# Supplementary Note: Side-Chain Substitutions in a Minibinder Against a Hemerythrin-like Domain Protein

## The starting design and its footprint

The target is the hemerythrin-like domain-containing protein from *Trichosporon asahii* var. *asahii*; the sequence shown may be one domain of it. Every structure here is a model, and every effect on binding is a forecast computed from such models, not a laboratory measurement.

Target sequence: MFRNAARHTAQHITRNTPKTATTAKNIARMTTSATNNAANDAAAARRRMDMETIKAHFSLPASAEERAWRAPSEGMTSFHNSHKWEFNHAYQHAEDLDGKPLASFLRQCYGLVVHLGNHHRIEEAHIFPLLAHKHPSFARNAEHEDFHHQIHDGLERYSKFLREGIEDPSKYSAAKLRETLDSFRKPLFEHLDKEVEDLRPENLKKHGFTLAEIRRLPFH

The binder is a 94-residue minibinder with three helices.

Starting design: MKLTKEEKLEILEDFLEDLLDELLDEIEEEFEDDDDDEDSDIKMWKFMLKIHIVKDRLSEIVKEYVKENLDIDDDEIEEQFDKLFKFKIEKINK

Here is the predicted structure of the unmutated complex.
Amino acid sequence: MFRNAARHTAQHITRNTPKTATTAKNIARMTTSATNNAANDAAAARRRMDMETIKAHFSLPASAEERAWRAPSEGMTSFHNSHKWEFNHAYQHAEDLDGKPLASFLRQCYGLVVHLGNHHRIEEAHIFPLLAHKHPSFARNAEHEDFHHQIHDGLERYSKFLREGIEDPSKYSAAKLRETLDSFRKPLFEHLDKEVEDLRPENLKKHGFTLAEIRRLPFH
Amino acid sequence: MKLTKEEKLEILEDFLEDLLDELLDEIEEEFEDDDDDEDSDIKMWKFMLKIHIVKDRLSEIVKEYVKENLDIDDDEIEEQFDKLFKFKIEKINK
């Protein structure tokens, strides 16, 4: 649902805050009961933080060919940073629940199950087959699929634990959450790092991939 | 006159709110084209890839830019940025 409605999803986000009105509110909030000096400093800070200038920094100076070679490992790194964050956030906040009611915290934790599960399913369906004929680690039942099996076994245990805790809070403890996460930490983090390494330009070139083959991957 | 820490963080939060809303709106526009031939899994993959790339690059750029303009520590910028980004992404996932 959330992933197959990109227009729908982005519409929900953009409706929360009108761009111009939020900026004006920021200035107005700073002047309420505040000193004139604070209002002047806030206005100066706002003028210096130009959105167009920040957005211009997204441009990379690399050639189109160089960007194409780097896109798989850099794109995969960006996915994996998110998965690592979800794992570590759940682990870190097992006791304080990130300041949320338990059910809300556990629903947030469930994001890892959905996001990582979908990520791996798409890799096996659409990405690994394009790599497998030249890179053996991406072949069926090879290194990366074996990592996926181990991780999925852990995600099933994690999913069950999260659902049970939502239904019955007495089944939750921080120790059980961390124990469940620890049960698949090693294969997860090893896979996330090894996969990025295998997708680096030098490794793709070493295995004989052509730029045309790399451009067919959905990192472009 | 020097802003209080609370005033700086409030300015940062409002700035990040505007920035993220605008960037997410631009990403939505990028994916508005109805390409009936592209697999829905691939569309979702490309959308999420863009979201994550923007987050990673923006986090570093914002830390440098905001630090220069608001004199806020990197750790506090990162905390505010990650909190707000997580909130925006959670709304996507609902």
């Amino acid at each position: 649902m959330f992933r197959n409605a990109a227009r729908h999803t982005a519409q929900h986000i953009t409706r929360n805050t009108p761009k111009t009105a939020t900026t004006a509110k920021n200035i107005a909030r700073m002047t309420t009961s505040a000193t004139n000096n604070a209002a002047n400093d806030a206005a100066a800070a706002r003028r210096r933080m130009d959105m167009e200038t920040i957005k211009a920094h997204f441009s990379l100076p690399a050639s189109a060919e160089e960007r194409a070679w780097r896109a798989p490992s850099e794109g995969m790194t960006s996915f994996h940073n998110s998965h690592k964050w979800e794992f570590n956030h759940a682990y870190q906040h097992a006791e304080d629940l990130d300041g949320k009611p338990l059910a809300s915290f556990l629903r947030q934790c469930y994001g890892l199950v959905v996001h990582l599960g979908n990520h791996h399913r798409i890799e096996e369906a659409h990405i690994f087959p394009l790599l497998a004929h030249k890179h053996p680690s991406f072949a069926r039942n090879a290194e990366h699929e074996d990592f996926h099996h181990q991780i999925h076994d852990g995600l099933e245990r994690y999913s069950k634990f999260l659902r049970e805790g939502i239904e019955d809070p007495s089944k939750y403890s921080a120790a059980k959450l961390r124990e469940t996460l620890d049960s698949f930490r090693k294969p997860l983090f090893e896979h996330l790092d090894k996969e990025v390494e295998d997708l680096r330009p030098e490794n793709l070139k070493k295995h004989g991939f052509t730029l045309a083959e790399i451009r067919r991957l959905p990192f472009h | 006159m020097k802003l209080t820490k609370e005033e700086k963080l409030e300015i940062l939060e409002d700035f990040l709110e505007d920035l993220l809303d605008e960037l997410l709106d631009e990403i939505e526009e990028e994916f508005e084209d109805d390409d009936d031939d592209e697999d829905s899994d691939i569309k979702m993959w490309k959308f999420m890839l863009k979201i994550h790339i923007v987050k990673d690059r923006l986090s570093e750029i914002v830390k440098e830019y905001v630090k220069e303009n608001l004199d806020i520590d990197d750790d506090e910028i990162e905390e505010q940025f990650d909190k707000l980004f997580k909130f925006k992404i959670e709304k996507i996932n609902k």

Binder helix 1 lies along the target's M49–K55 stretch, with F15 and L19 against I54 and E22 paired with K55. Helix 2 supplies most of the remaining contact. Its W45 sits among target residues M76, F79, H119, I122, I127, P218 and F219, while Y65, further along, reaches R48, M49 and I54. Helix 3 adds edge contacts, including K86 against W85. Each variant below is compared with the baseline, the best design so far.

## Polar contacts of helix 2 and the outer side of helix 1

The first variant carries two helix 2 substitutions, D41->W and D56->T. D41 forms a salt bridge with target R121 and touches I122; D56 hydrogen-bonds to S78 and N81. Where D41->W and D56->T are made, this binder's affinity is predicted to slip, so the baseline stays. W41 keeps I122 but has no charge to offer R121, and T56 only grazes S78 and N81. Lost polar pairing probably contributes, though the two effects cannot be separated.

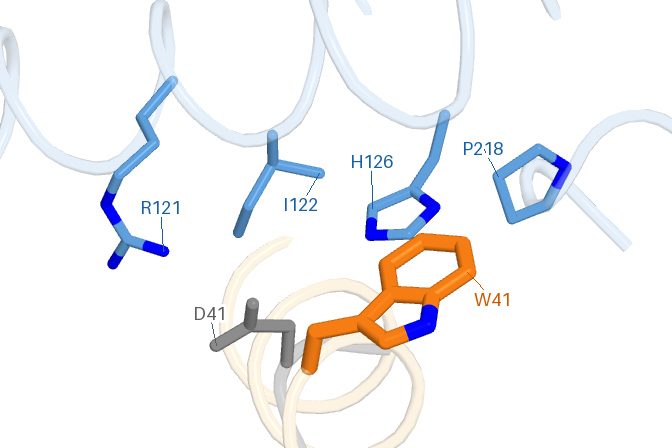
Close-up of D41->W near target residues R121, I122, H126 and P218, with the old side chain gray, the new one orange and the target blue. Here and below, any dashes link polar atoms that lie close in one sampled model; some don't hold up in repeat predictions, and the text doesn't count them.

The next substitution is F31->Y, on helix 1, where F31 has no steady target contact. What F31->Y produces, where the target is concerned, is predicted to be much the same binding, and the baseline stands. Y31 finds no steady contact either, so its added hydroxyl probably has little to act on.

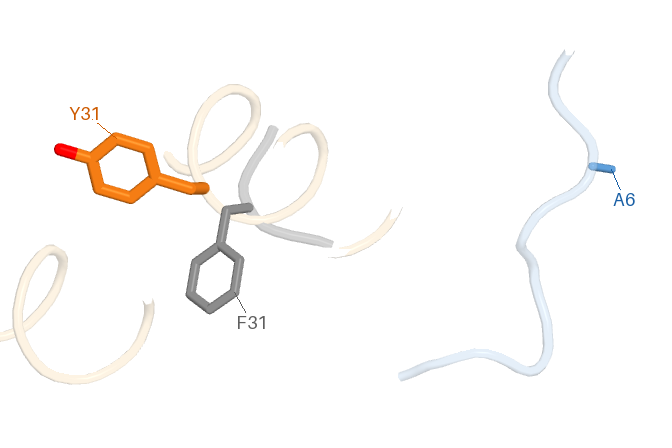
Close-up of F31->Y, with target residue A6.

E7->A removes a charged side chain near the start of helix 1, where E7 only brushes target M30 and A38. The modeled complex suggests that E7->A, versus the baseline, makes little difference to target binding; the substitution is not kept. A7 has no steady contact. The original touch was probably too light to matter much.

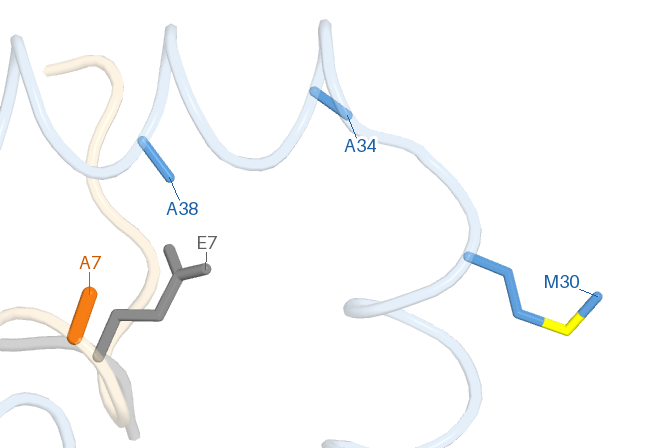
Close-up of E7->A, with target residues M30, A34 and A38.

## The F79 surface and the acidic side of helix 1

Two neighboring helix 2 positions change together in L49->F and H52->N. L49 packs against target G75, F79 and F219; H52 packs against S78, F79 and S82. If the binder is given L49->F and H52->N, it will likely bind the target about as well as before, and the baseline is unchanged. F49 keeps its partners and adds H220, while N52 keeps S78 and F79 but loses S82. The gain and the loss may offset each other.

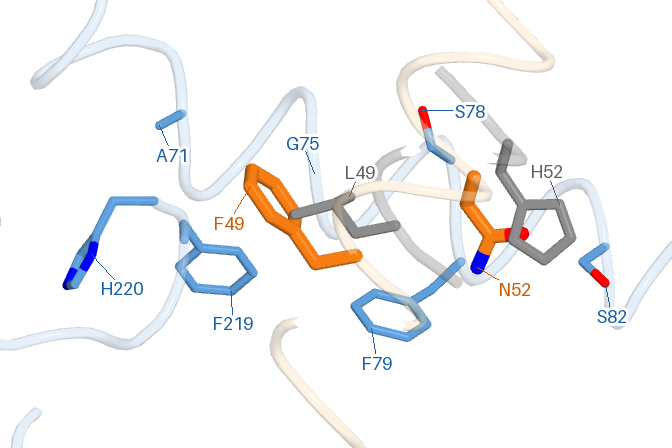
Close-up of L49->F and H52->N, with target residues including G75, S78, F79, S82, F219 and H220.

E17->Q neutralizes a helix 1 residue that has no steady target contact. With E17->Q, the binder likely ranks alongside the baseline, which remains in place. Q17 makes no steady contact, and K86 loses its touch on Q108 as the pose shifts. A charge without a partner probably contributes little here.

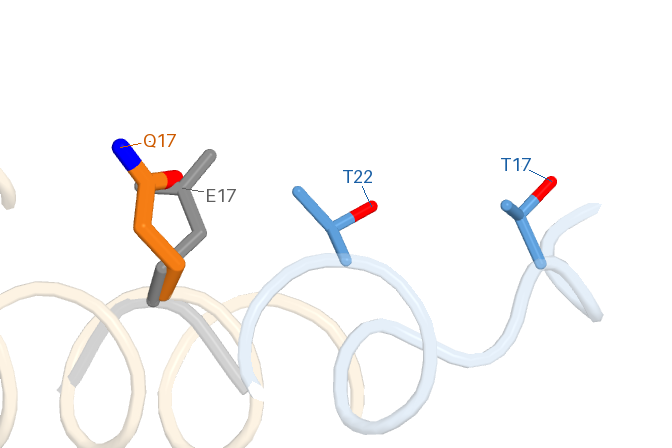
Close-up of E17->Q, with target residues T17 and T22.

E10->D shortens an acidic side chain on helix 1 while keeping its charge; E10 grazes target N26. Per the model, binding after E10->D, relative to the baseline, moves neither clearly up nor clearly down, and E10 is retained. Yet D10 forms salt bridges with K25 and R29, and K83 gains one with D98. The contacts alone do not explain why this brings no predicted gain.

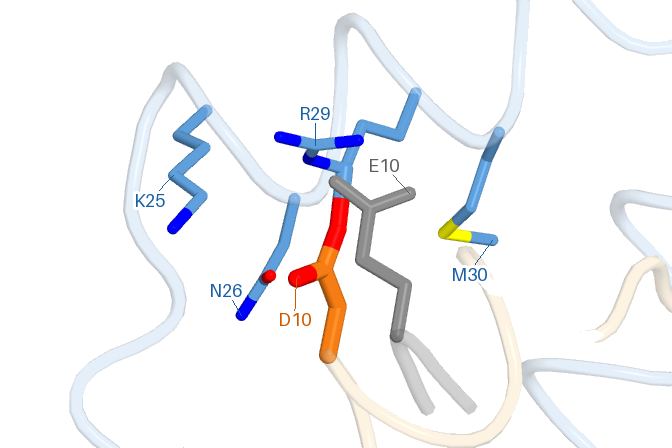
Close-up of E10->D, with target residues K25, N26, R29 and M30.

## The G75 surface and the W85 edge

This variant pairs L49->N on helix 2 with K86->F on helix 3. L49 packs against target G75, F79 and F219; K86 packs against W85 and Q108. Where L49->N and K86->F are made, this binder's affinity is predicted to climb, and both substitutions enter the baseline. N49 keeps its packing and adds a hydrogen bond to the backbone of G75. F86 packs against S82, W85 and E86. An added polar contact and an aromatic ring beside W85 are plausible reasons, but neither substitution is tested alone.

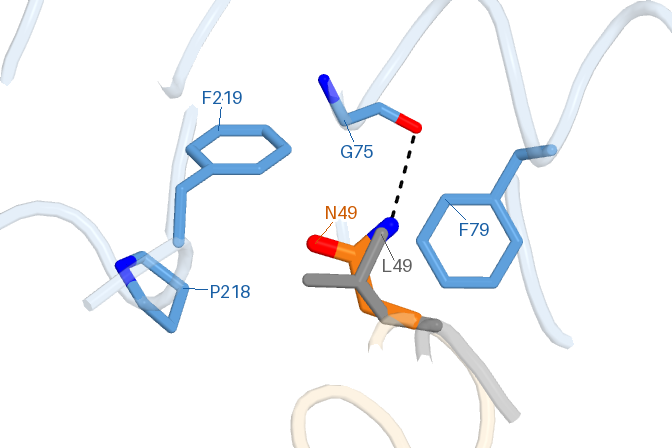
Close-up of L49->N, with target residues G75, F79, P218 and F219.

I53->V trims a helix 2 side chain that now packs against target G75. What I53->V produces, where the target is concerned, is predicted to be tighter binding, so V53 joins the baseline. V53 only lightly touches E74, G75 and S78, while L19 gains contact with I54 and D82 loses a hydrogen bond to W85. The slightly smaller side chain may simply fit better, but the contacts do not settle the matter.

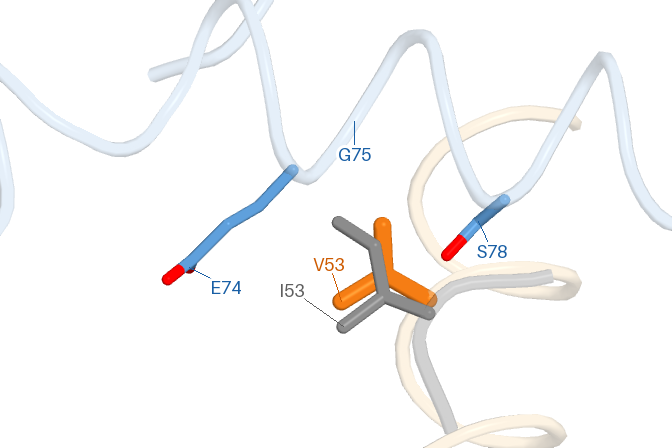
Close-up of I53->V, with target residues E74, G75 and S78.

## The M49–I54 stretch

F15->Y adds a hydroxyl to a helix 1 ring that packs against target M49, M51 and I54. The modeled complex suggests that F15->Y, versus the baseline, loosens binding to the target, and F15 stays. Y15 hydrogen-bonds to the backbone of M49 and touches R46, but loses M51. A polar group probably suits this largely greasy site poorly.

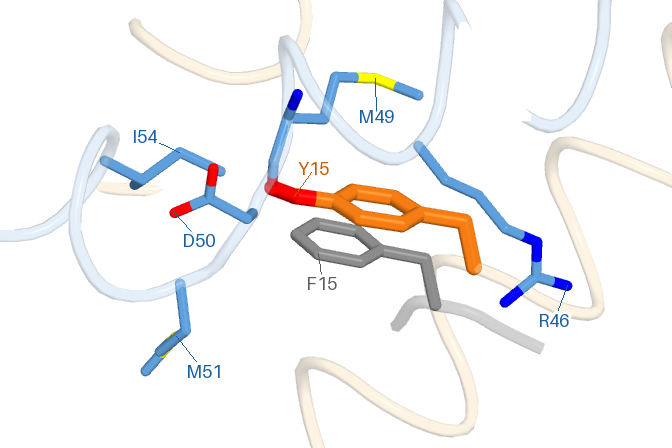
Close-up of F15->Y, with target residues R46, M49, D50, M51 and I54.

L19->V on helix 1 comes with N69->I on helix 2. L19 packs against target M51 and I54; N69 hydrogen-bonds to R48. If the binder is given L19->V and N69->I, it will likely bind the target about equally well, and the baseline holds. V19 keeps M51 but not I54. I69 gives up the hydrogen bond and packs against A45, R48 and M49. Greasy contact at I69 may compensate for what is lost.

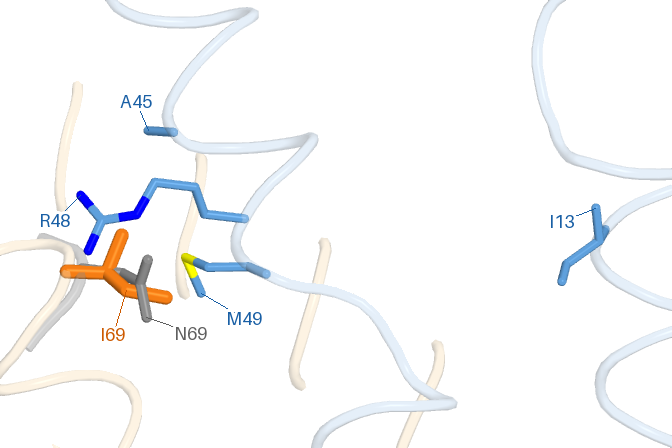
Close-up of N69->I, with target residues I13, A45, R48 and M49.

D75->E lengthens an acidic residue on helix 3 that has no steady target contact. With D75->E, the binder likely ranks alongside the baseline, which is left as it is. E75 also touches nothing steadily, although F15 picks up D50. The same charge, away from the interface, would be expected to change little.

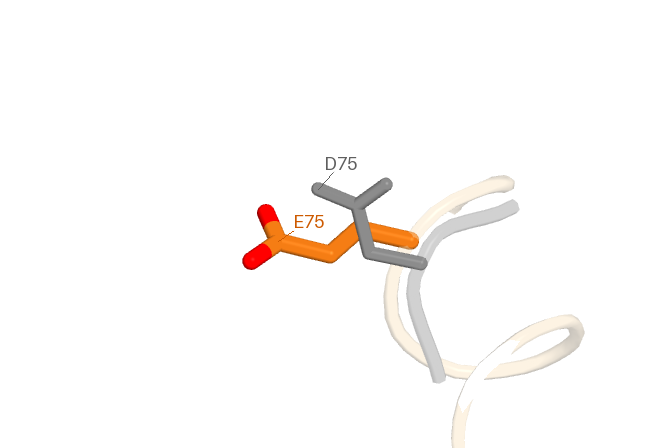
Close-up of D75->E, where no target residue is close enough to be drawn.

Y65->E on helix 2 is combined with E79->D on helix 3. Y65 hydrogen-bonds to the backbone of target R48 and D50 and packs against M49, T53 and I54; E79 has no steady contact. Per the model, binding after Y65->E and E79->D, relative to the baseline, moves downward, and neither is adopted. E65 keeps only I54, and D79 remains without contact. Replacing an aromatic ring with a charge is the likelier cause, though the pair is not separated.

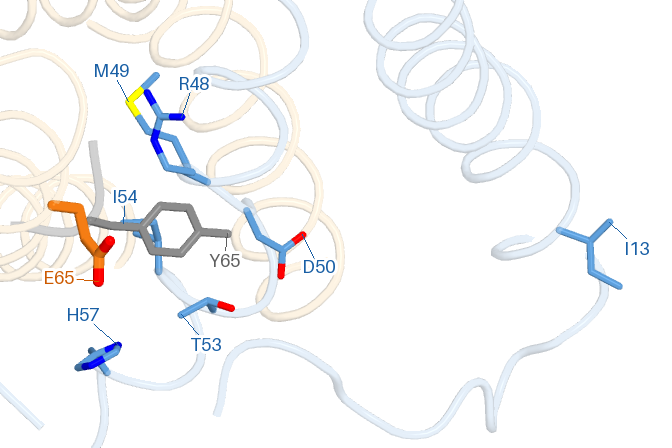
Close-up of Y65->E, with target residues including R48, M49, D50, T53 and I54.

F15->L returns to the helix 1 ring against M49, M51 and I54, replacing it with a smaller, non-aromatic side chain. Where F15->L is made, this binder's affinity is predicted to slip, and F15 is kept. L15 touches R47 and I54. D18 and E22 gain salt bridges with R47 and R48, but L3 and I11 lose contacts. The new charge pairs apparently do not make up for the missing ring.

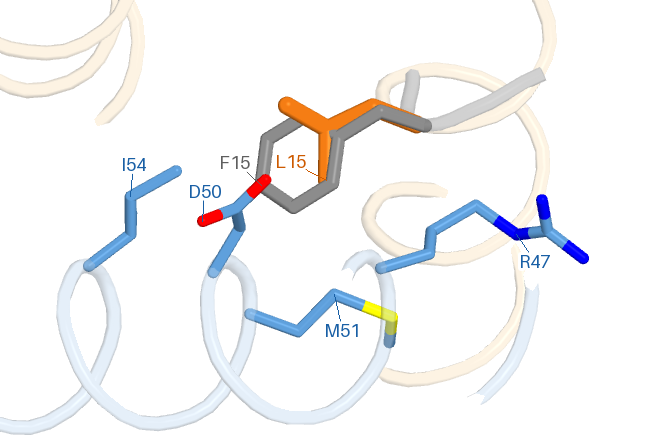
Close-up of F15->L, with the old binder laid onto the new pose and target residues R47, D50, M51 and I54.

F15->I and L19->V reshape adjoining parts of helix 1. F15 packs against target M49, M51 and I54, and L19 against M51 and I54. What F15->I and L19->V produce, where the target is concerned, is predicted to be much weaker binding; the baseline is untouched. I15 reaches R46 and M49, V19 reaches I54, and neither holds M51. Lost greasy surface probably matters, but the shares of the two substitutions remain unknown.

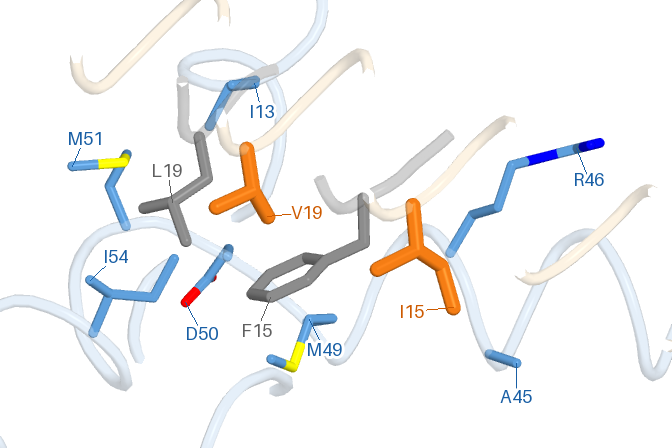
Close-up of F15->I and L19->V, with target residues including R46, M49, M51 and I54.

## Helix 2 along S78, G75 and F58

M48->Q and D56->A both fall on helix 2. M48 packs against target F79, and D56 hydrogen-bonds to S78 and N81. The modeled complex suggests that M48->Q and D56->A, versus the baseline, greatly loosen binding to the target, so neither is carried forward. Q48 still touches F79, but A56 merely grazes S78, and N49 loses G75. Alanine cannot replace the aspartate's polar contacts, a probable but unisolated part of the loss.

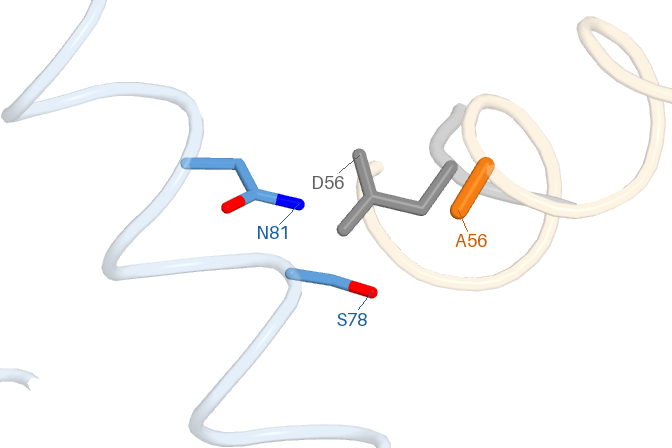
Close-up of D56->A, with target residues S78 and N81.

V53->A shortens the helix 2 side chain that lightly touches target E74, G75 and S78. If the binder is given V53->A, it will likely bind the target far worse, and V53 remains. A53 only grazes S78, and N49 again loses G75, despite new hydrogen bonds from H52 to S82 and D82 to W85. Alanine is probably too small to support this contact.

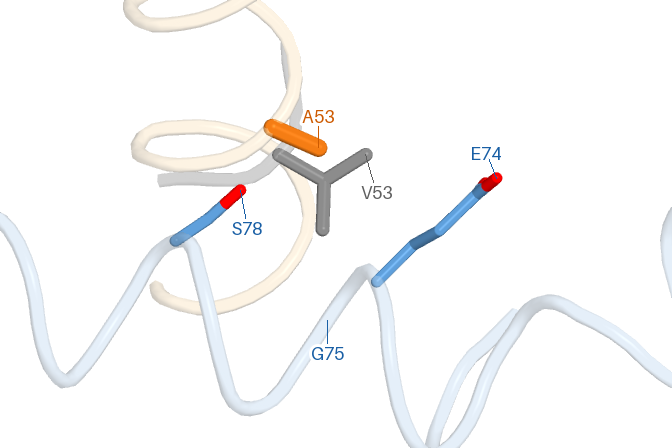
Close-up of V53->A, with target residues E74, G75 and S78.

L19->Y on helix 1 is joined by R57->K on helix 2. L19 packs against target M51 and I54, and R57 against F58. With L19->Y and R57->K, the binder likely ranks far below the baseline, which does not change. Y19 loses I54; K57 keeps F58 and gains a salt bridge with E74. The larger, more polar tyrosine may fit poorly, but the substitutions are not separated.

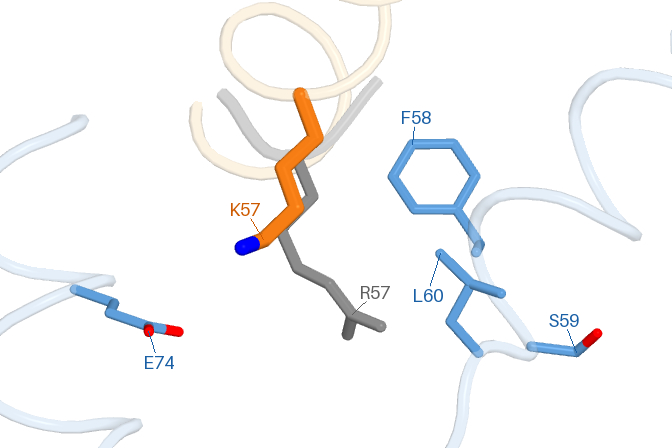
Close-up of R57->K, with target residues F58, S59, L60 and E74.

## The W85 edge revisited

F86->Y adds a hydroxyl to the helix 3 ring that packs against target S82 and W85. Per the model, binding after F86->Y, relative to the baseline, moves neither clearly up nor clearly down, and F86 stays. Y86 keeps the same partners, which suggests that the ring matters more here than the hydroxyl.

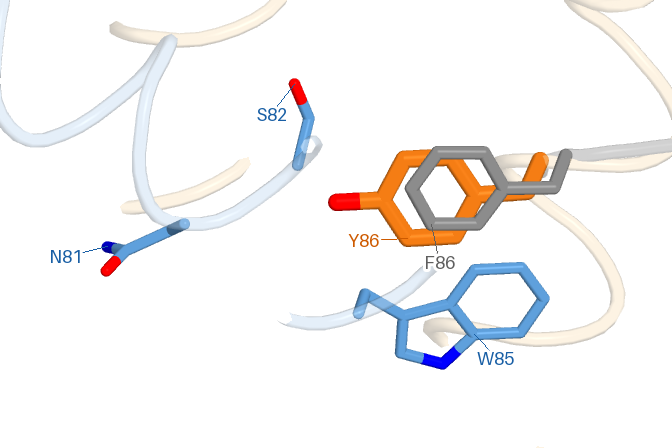
Close-up of F86->Y, with target residues N81, S82 and W85.

## The final complex

The best design overall carries L49->N, K86->F and I53->V, and is predicted to bind far better than the starting design.

Final design: MKLTKEEKLEILEDFLEDLLDELLDEIEEEFEDDDDDEDSDIKMWKFMNKIHVVKDRLSEIVKEYVKENLDIDDDEIEEQFDKLFFFKIEKINK

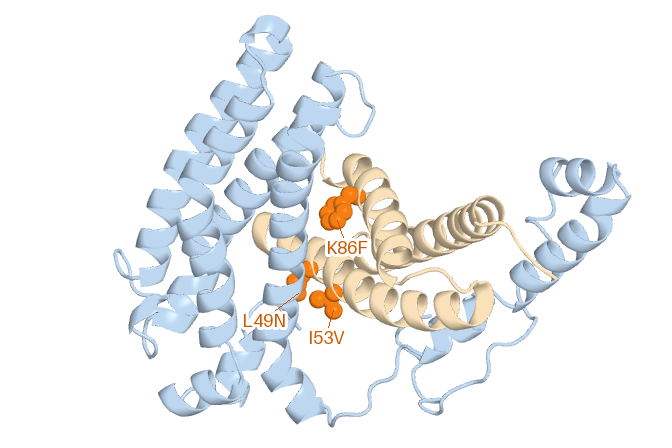
The whole final complex, with the target pale blue, the binder pale orange and the side chains that differ from the start shown as orange spheres.

## What this target wants from a binder

The predictions favor a greasy, aromatic residue at binder position 15, facing target M49, M51 and I54. Phenylalanine outranks tyrosine and leucine there, and isoleucine also fares badly, though only alongside L19->V. At position 19, leucine is the safe choice: valine is tolerated in one pairing but not another, and tyrosine appears only in a much weaker pair.

Position 53, near G75, favors a mid-sized side chain: valine outranks both isoleucine and alanine. Asparagine at 49 can hydrogen-bond to the G75 backbone, and an aromatic ring at 86 suits W85, with or without a hydroxyl. The credit for introducing those two residues remains shared.

Acids at 41 and 56 are worth keeping for R121 and for S78 and N81, as is tyrosine at 65 for the R48–I54 stretch. The evidence is suggestive only, because each was changed together with another residue. W45 sits at the center of a broad greasy contact but was never varied.

What to avoid is trimming position 53 to alanine, placing polar groups at position 15, or counting on new salt bridges alone to improve binding. Conservative changes at positions without steady contact, such as 17, 31 and 75, are predicted to matter little.